Interviewer: This site on yeast acyl-CoA-binding protein mixes leucines and tyrosines with lysines, glutamates and exposed backbone. An antibody Fv has to cover the greasy patches without leaving polar groups unpartnered.

The target is: MVSQLFEEKAKAVNELPTKPSTDELLELYALYKQATVGDNDKEKPGIFNMKDRYKWEAWENLKGKSQEDAEKEYIALVDQLIAKYSS

The starting design is: VH: EVQLLESGGGLVQPGGSLRLSCAASGFDIDDYNMSWVRQAPGKGLEWVSSIYDWLDTPYYADSVKGRFTISRDNSKNTLYLQMNSLRAEDTAVYYCARGKGGYNLRASRMDVWGQGTTVTVSS VL: QAVLTQPASLSASPGASASLTCTLRSGFSVGSYYIYWYQQKPGSPPQYLLRYKSDSDKQQGSGVPSRFSGSKDASANAGILLISGLQSEDEADYYCMIRHSGGLVFGGGTKLTVL

How should we read the comparisons?

Designer: Every structure and outcome here is a computed prediction about the interface, with nothing measured. HC and LC mark the binder's heavy and light chains, each numbered sequentially, and unmarked residues are the target's. Each candidate is compared with the parent, the best design so far.

Interviewer: HC Trp54 touches Thr22, Leu25, Leu26, Lys51 and Lys55, while HC Asn33 has no stable contact. What would you anticipate from HC Asn33Ser/Trp54Phe?

Designer: A predicted decline, so the parent stays. Phenylalanine keeps those contacts except Thr22, and HC Leu105 leaves Glu15. Neither edit can be blamed alone.

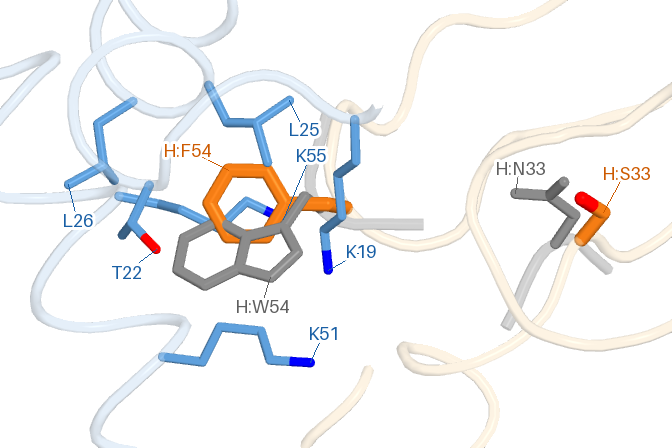
HC Asn33Ser/Trp54Phe near Thr22, Leu25 and Lys55, with old side chains gray, new ones orange and target residues blue. Each close-up shows one of several predicted models, with close polar atoms joined by dashes; the discussion ignores those that don't recur across predictions.

Interviewer: HC Tyr103 lies against Asn14, Pro20 and Leu25 and shares a backbone hydrogen bond with Leu16. Does HC Tyr103Leu reduce affinity?

Designer: Yes, it probably reduces predicted affinity. Leucine touches Lys19 and Leu25, but the Leu16 bond disappears, as does HC Asp56's salt bridge to Lys55. Those polar losses may outweigh new packing nearby.

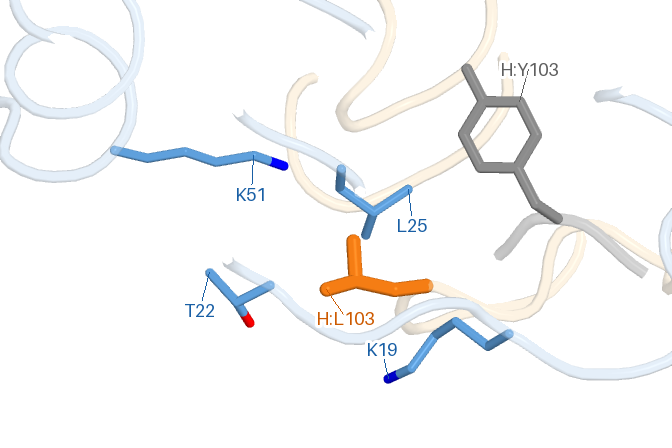
HC Tyr103Leu near Lys19 and Leu25, with the old binder overlaid on the new pose.

Interviewer: HC Thr57 rests on Tyr32. What's the verdict on HC Thr57His?

Designer: Favourable: modelled binding improves slightly, and this becomes the parent. Histidine keeps Tyr32 and also reaches Tyr74, packing against it and hydrogen-bonding to it. A polar ring seems to suit these tyrosines.

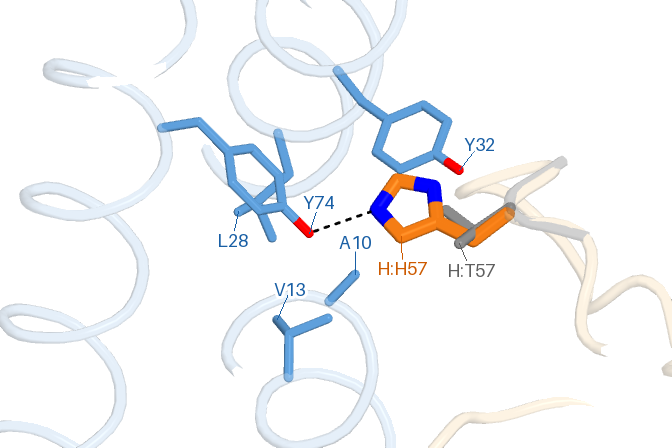
HC Thr57His beside Tyr32 and Tyr74.

Interviewer: HC Trp54 now touches Leu25, Leu26, Lys51 and Lys55, and HC Tyr103 touches Asn14, Lys19, Pro20 and Leu25. Is HC Trp54Phe/Tyr103Glu likely to make the binder stickier?

Designer: No, predicted binding is about unchanged, and the parent stands. Phenylalanine preserves tryptophan's contacts. Glutamate trades tyrosine's packing for a backbone bond with Lys19, while HC Leu105 and HC Arg106 settle against that target loop, perhaps compensating.

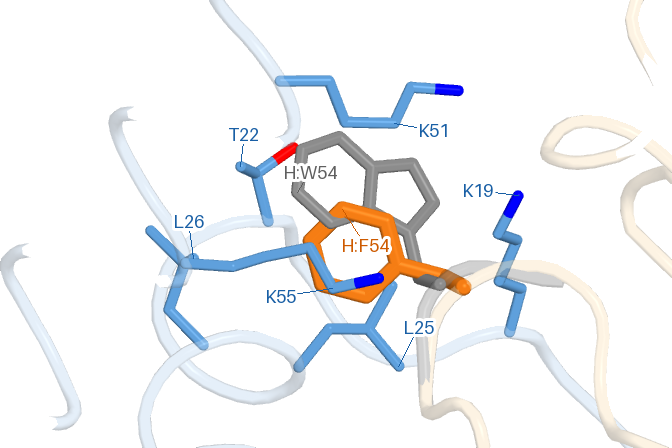
HC Trp54Phe among Leu25, Leu26, Lys51 and Lys55.

Interviewer: HC Tyr59 hydrogen-bonds to Ala10's backbone and covers Ala10, Lys11 and Asn14. With HC Tyr103 still by Lys19 and Pro20, is binding gained or reduced with HC Tyr59Val/Tyr103Trp?

Designer: Neither; the prediction is about level, so neither edit is kept. Valine touches only Lys11, while tryptophan spreads over Leu16, Thr18, Lys19 and Pro20 and bonds to Leu16's backbone. Gains and losses may cancel.

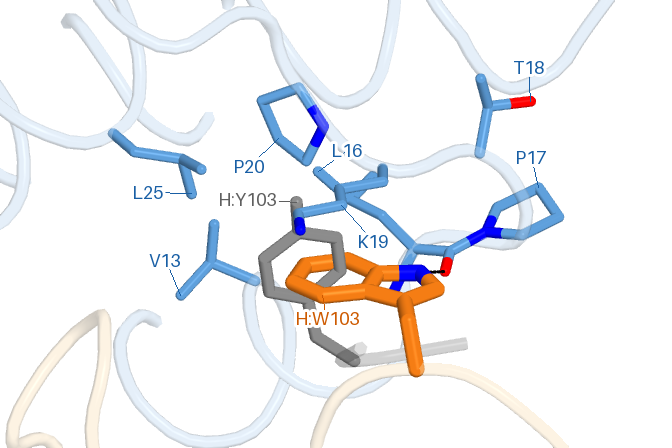
HC Tyr103Trp beside Leu16, Thr18, Lys19 and Pro20.

Interviewer: HC Asn104 touches Pro17, in the loop that HC Tyr103 also contacts. Suppose HC Tyr103Ser/Asn104Leu were introduced. What would happen?

Designer: Little change in computed binding, so the parent remains. Serine bonds to Pro17's backbone and touches Thr18. Leucine takes over Asn14 and Pro20, plausibly replacing some of the lost ring's packing.

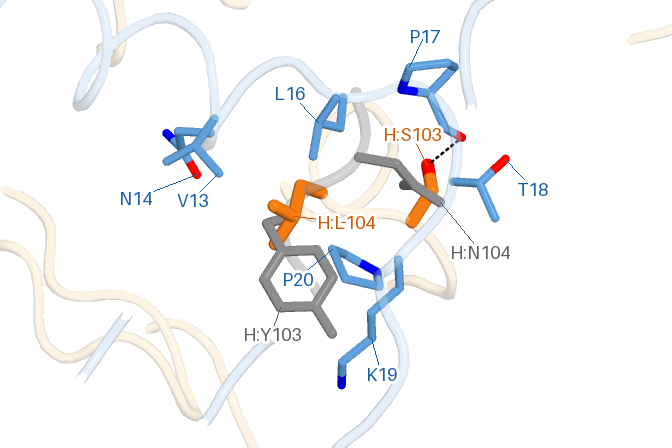
HC Tyr103Ser/Asn104Leu near Asn14, Pro17, Thr18 and Pro20, with the old binder overlaid on the new pose.

Interviewer: HC Asp31 forms a salt bridge with Lys51, and HC Tyr52 leans on Asn14. What outcome would you anticipate from HC Asp31Arg/Tyr52His?

Designer: A large predicted improvement, and both edits carry forward. Yet arginine finds no lasting partner, histidine only grazes Asn14, and HC Asp56 leaves Tyr29. The contacts don't explain the gain, and neither edit can take sole credit.

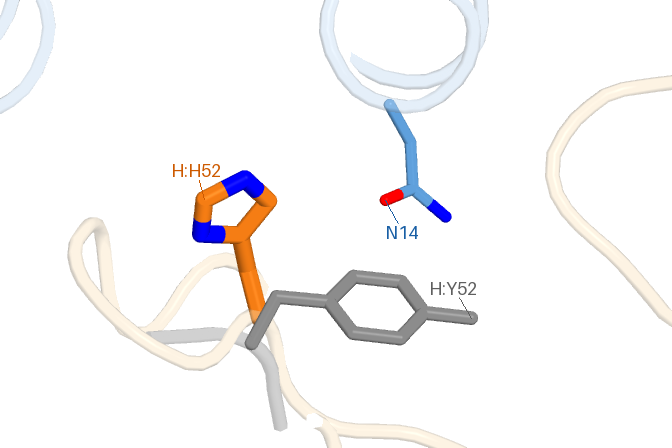
HC Tyr52His beside Asn14.

Interviewer: HC Asn104 now brushes Leu16 and Pro17, while LC Arg99 touches Asn14 and bonds to its backbone. Does HC Asn104Arg/LC Arg99Thr reduce affinity?

Designer: Yes, predicted affinity falls. The new arginine bonds to the Leu16 and Pro17 backbones, but threonine loses hold of Asn14, and HC packing at Tyr29, Tyr74 and Lys11 is lost. The new bonds apparently cannot repay that.

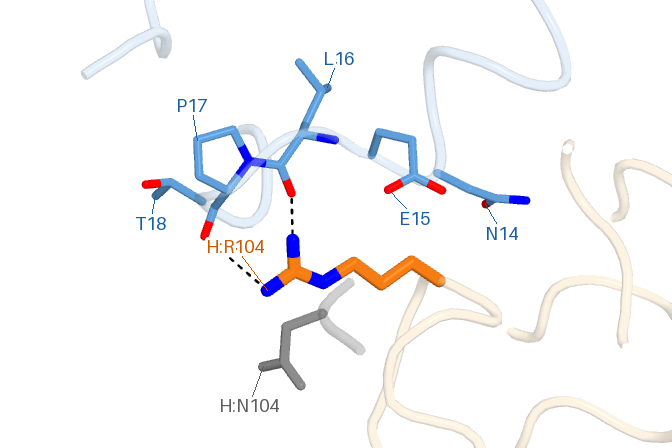
HC Asn104Arg near Asn14, Leu16 and Pro17, with the old binder overlaid on the new pose.

Interviewer: HC Tyr59 still spans Ala10, Lys11 and Asn14. Is HC Tyr59Leu likely to make the binder stickier?

Designer: No, it is predicted to be far less sticky. Like valine earlier, leucine retains only Lys11. Both lack the ring and hydroxyl that seem to fit this helix, and valine's accompanying edit may have masked the cost.

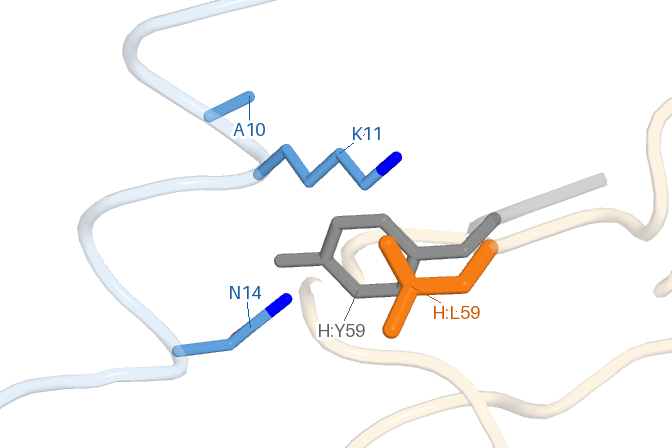
HC Tyr59Leu beside Ala10, Lys11 and Asn14.

Interviewer: HC Trp54 sits against Leu25, Leu26, Lys51 and Lys55. Is binding gained or reduced with HC Trp54Met?

Designer: Greatly reduced, in the prediction. Methionine keeps all but Lys51, while neighbouring HC Leu55 loses Leu25 and Tyr29, and HC Arg31 sits near the like-charged Lys51. A flexible chain may brace this binder loop less well than a flat ring.

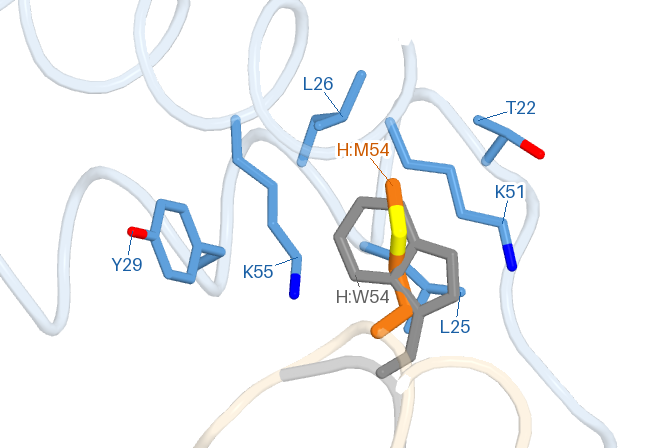
HC Trp54Met among Leu25, Leu26, Tyr29, Lys51 and Lys55.

Interviewer: In this parent, HC Tyr103 contacts Lys19 and Pro20. Suppose HC Tyr103Glu were introduced alone. What would happen?

Designer: Binding would be expected to weaken sharply. Glutamate merely skims Lys19, and lost packing may be the cost. The earlier candidate containing it holds level with added loop contacts, so its effect seems to depend on the surrounding sequence.

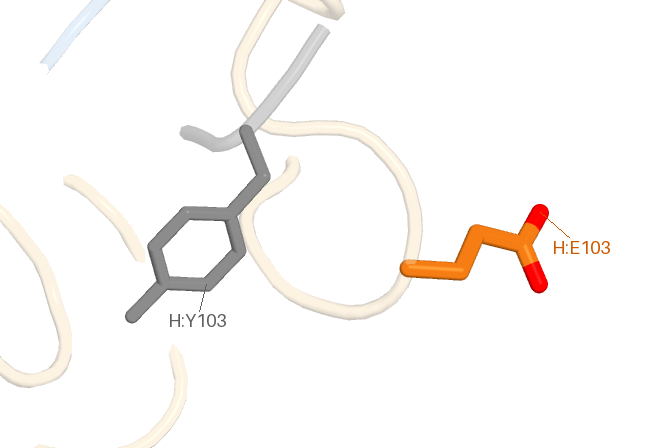
HC Tyr103Glu, with the old binder overlaid on the new pose and no target residue close enough to draw.

Interviewer: HC Gly102 has no persistent contact, and HC Trp54 occupies its leucine and lysine patch. What would you anticipate from HC Trp54Met/Gly102His?

Designer: A steep predicted decline. The binder cannot be placed reliably, so there are no contacts to interpret. Methionine alone is already costly, leaving histidine's part unknown.

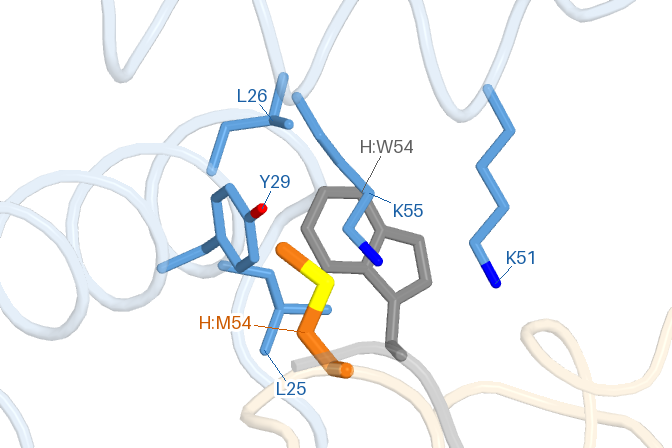
HC Trp54Met with Leu25, Leu26, Lys51 and Lys55.

Interviewer: HC Leu105 has no regular partner, while HC Trp54 still meets Leu25, Leu26, Lys51 and Lys55. Does HC Trp54Phe/Leu105Arg reduce affinity?

Designer: No, it raises predicted affinity, and this becomes the parent. Phenylalanine keeps those contacts, arginine lightly touches Glu15, and HC His57 gains Ala10. Charge attraction to Glu15 may help, but neither edit is isolated.

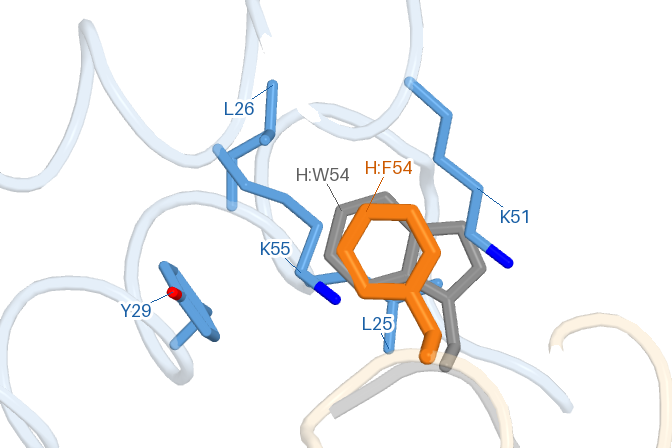
HC Trp54Phe among Leu25, Leu26, Lys51 and Lys55.

Interviewer: HC Pro58 rests against Tyr32, and LC His100 grazes Glu15. What's the verdict on HC Pro58Arg/LC His100Asn?

Designer: Unfavourable, with much weaker predicted binding. The modelled arrangement is too uncertain to read. Proline's rigidity might support its loop, though either edit could be responsible.

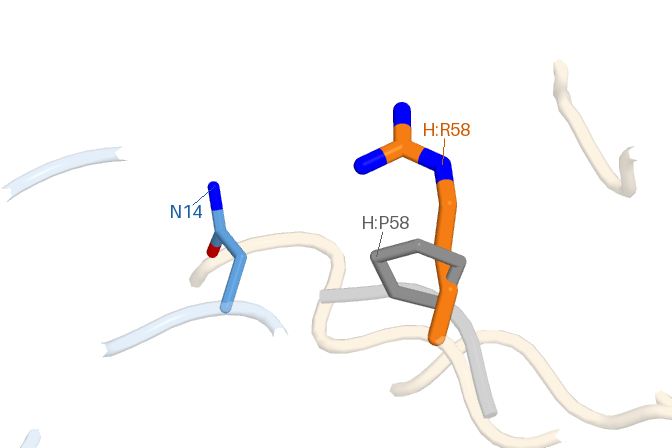
HC Pro58Arg with Asn14, the old binder overlaid on the new pose.

Interviewer: HC His52 just reaches Asn14. HC His57 touches Ala10, Tyr32 and Tyr74, hydrogen-bonding to Tyr74. Is HC His52Gln/His57Ile likely to make the binder stickier?

Designer: No, it is expected to be far less sticky. Glutamine gains a hydrogen bond to Asn14, but isoleucine keeps only Tyr32, and HC Tyr59 and HC Tyr103 lose some packing. Losing Tyr74 plausibly contributes, although the two edits cannot be separated.

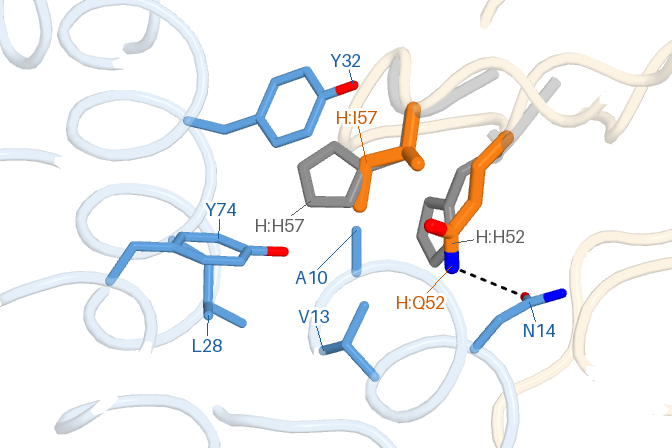
HC His52Gln/His57Ile near Ala10, Asn14, Tyr32 and Tyr74.

Interviewer: Which design comes out best overall?

Designer: The one carrying HC Asp31Arg/Tyr52His/Trp54Phe/Thr57His/Leu105Arg. It is predicted to bind far better than the start, with a confidently modelled interface.

Its sequence is: VH: EVQLLESGGGLVQPGGSLRLSCAASGFDIDRYNMSWVRQAPGKGLEWVSSIHDFLDHPYYADSVKGRFTISRDNSKNTLYLQMNSLRAEDTAVYYCARGKGGYNRRASRMDVWGQGTTVTVSS VL: QAVLTQPASLSASPGASASLTCTLRSGFSVGSYYIYWYQQKPGSPPQYLLRYKSDSDKQQGSGVPSRFSGSKDASANAGILLISGLQSEDEADYYCMIRHSGGLVFGGGTKLTVL

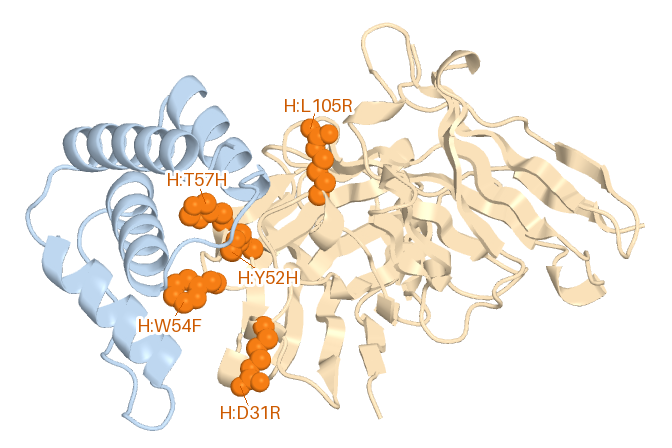
The final complex, with the target pale blue, the binder pale orange and side chains that differ from the start as orange spheres.

Interviewer: What does this target want from a binder?

Designer: The predictions favour an interface centred on the second HC binding loop: an aromatic ring at HC 54 against Leu25, Leu26, Lys51 and Lys55, histidine at HC 57 reaching Tyr74, and tyrosine at HC 59 bonding to Ala10's backbone. HC Leu55 and HC Pro58 add nonpolar packing. Around them, HC Asp56, HC Lys65 and LC Arg99 pair with Lys55, Glu7 and Glu15 respectively.

They also favour HC Arg31 with HC His52, for unclear reasons, and HC Arg105 with HC Phe54. Tyrosine at HC 103 suits the loop around Pro20, and replacements hold level only alongside another edit. The predictions argue against methionine at HC 54, leucine at HC 59, glutamate alone at HC 103, and giving up established packing for an extra hydrogen bond.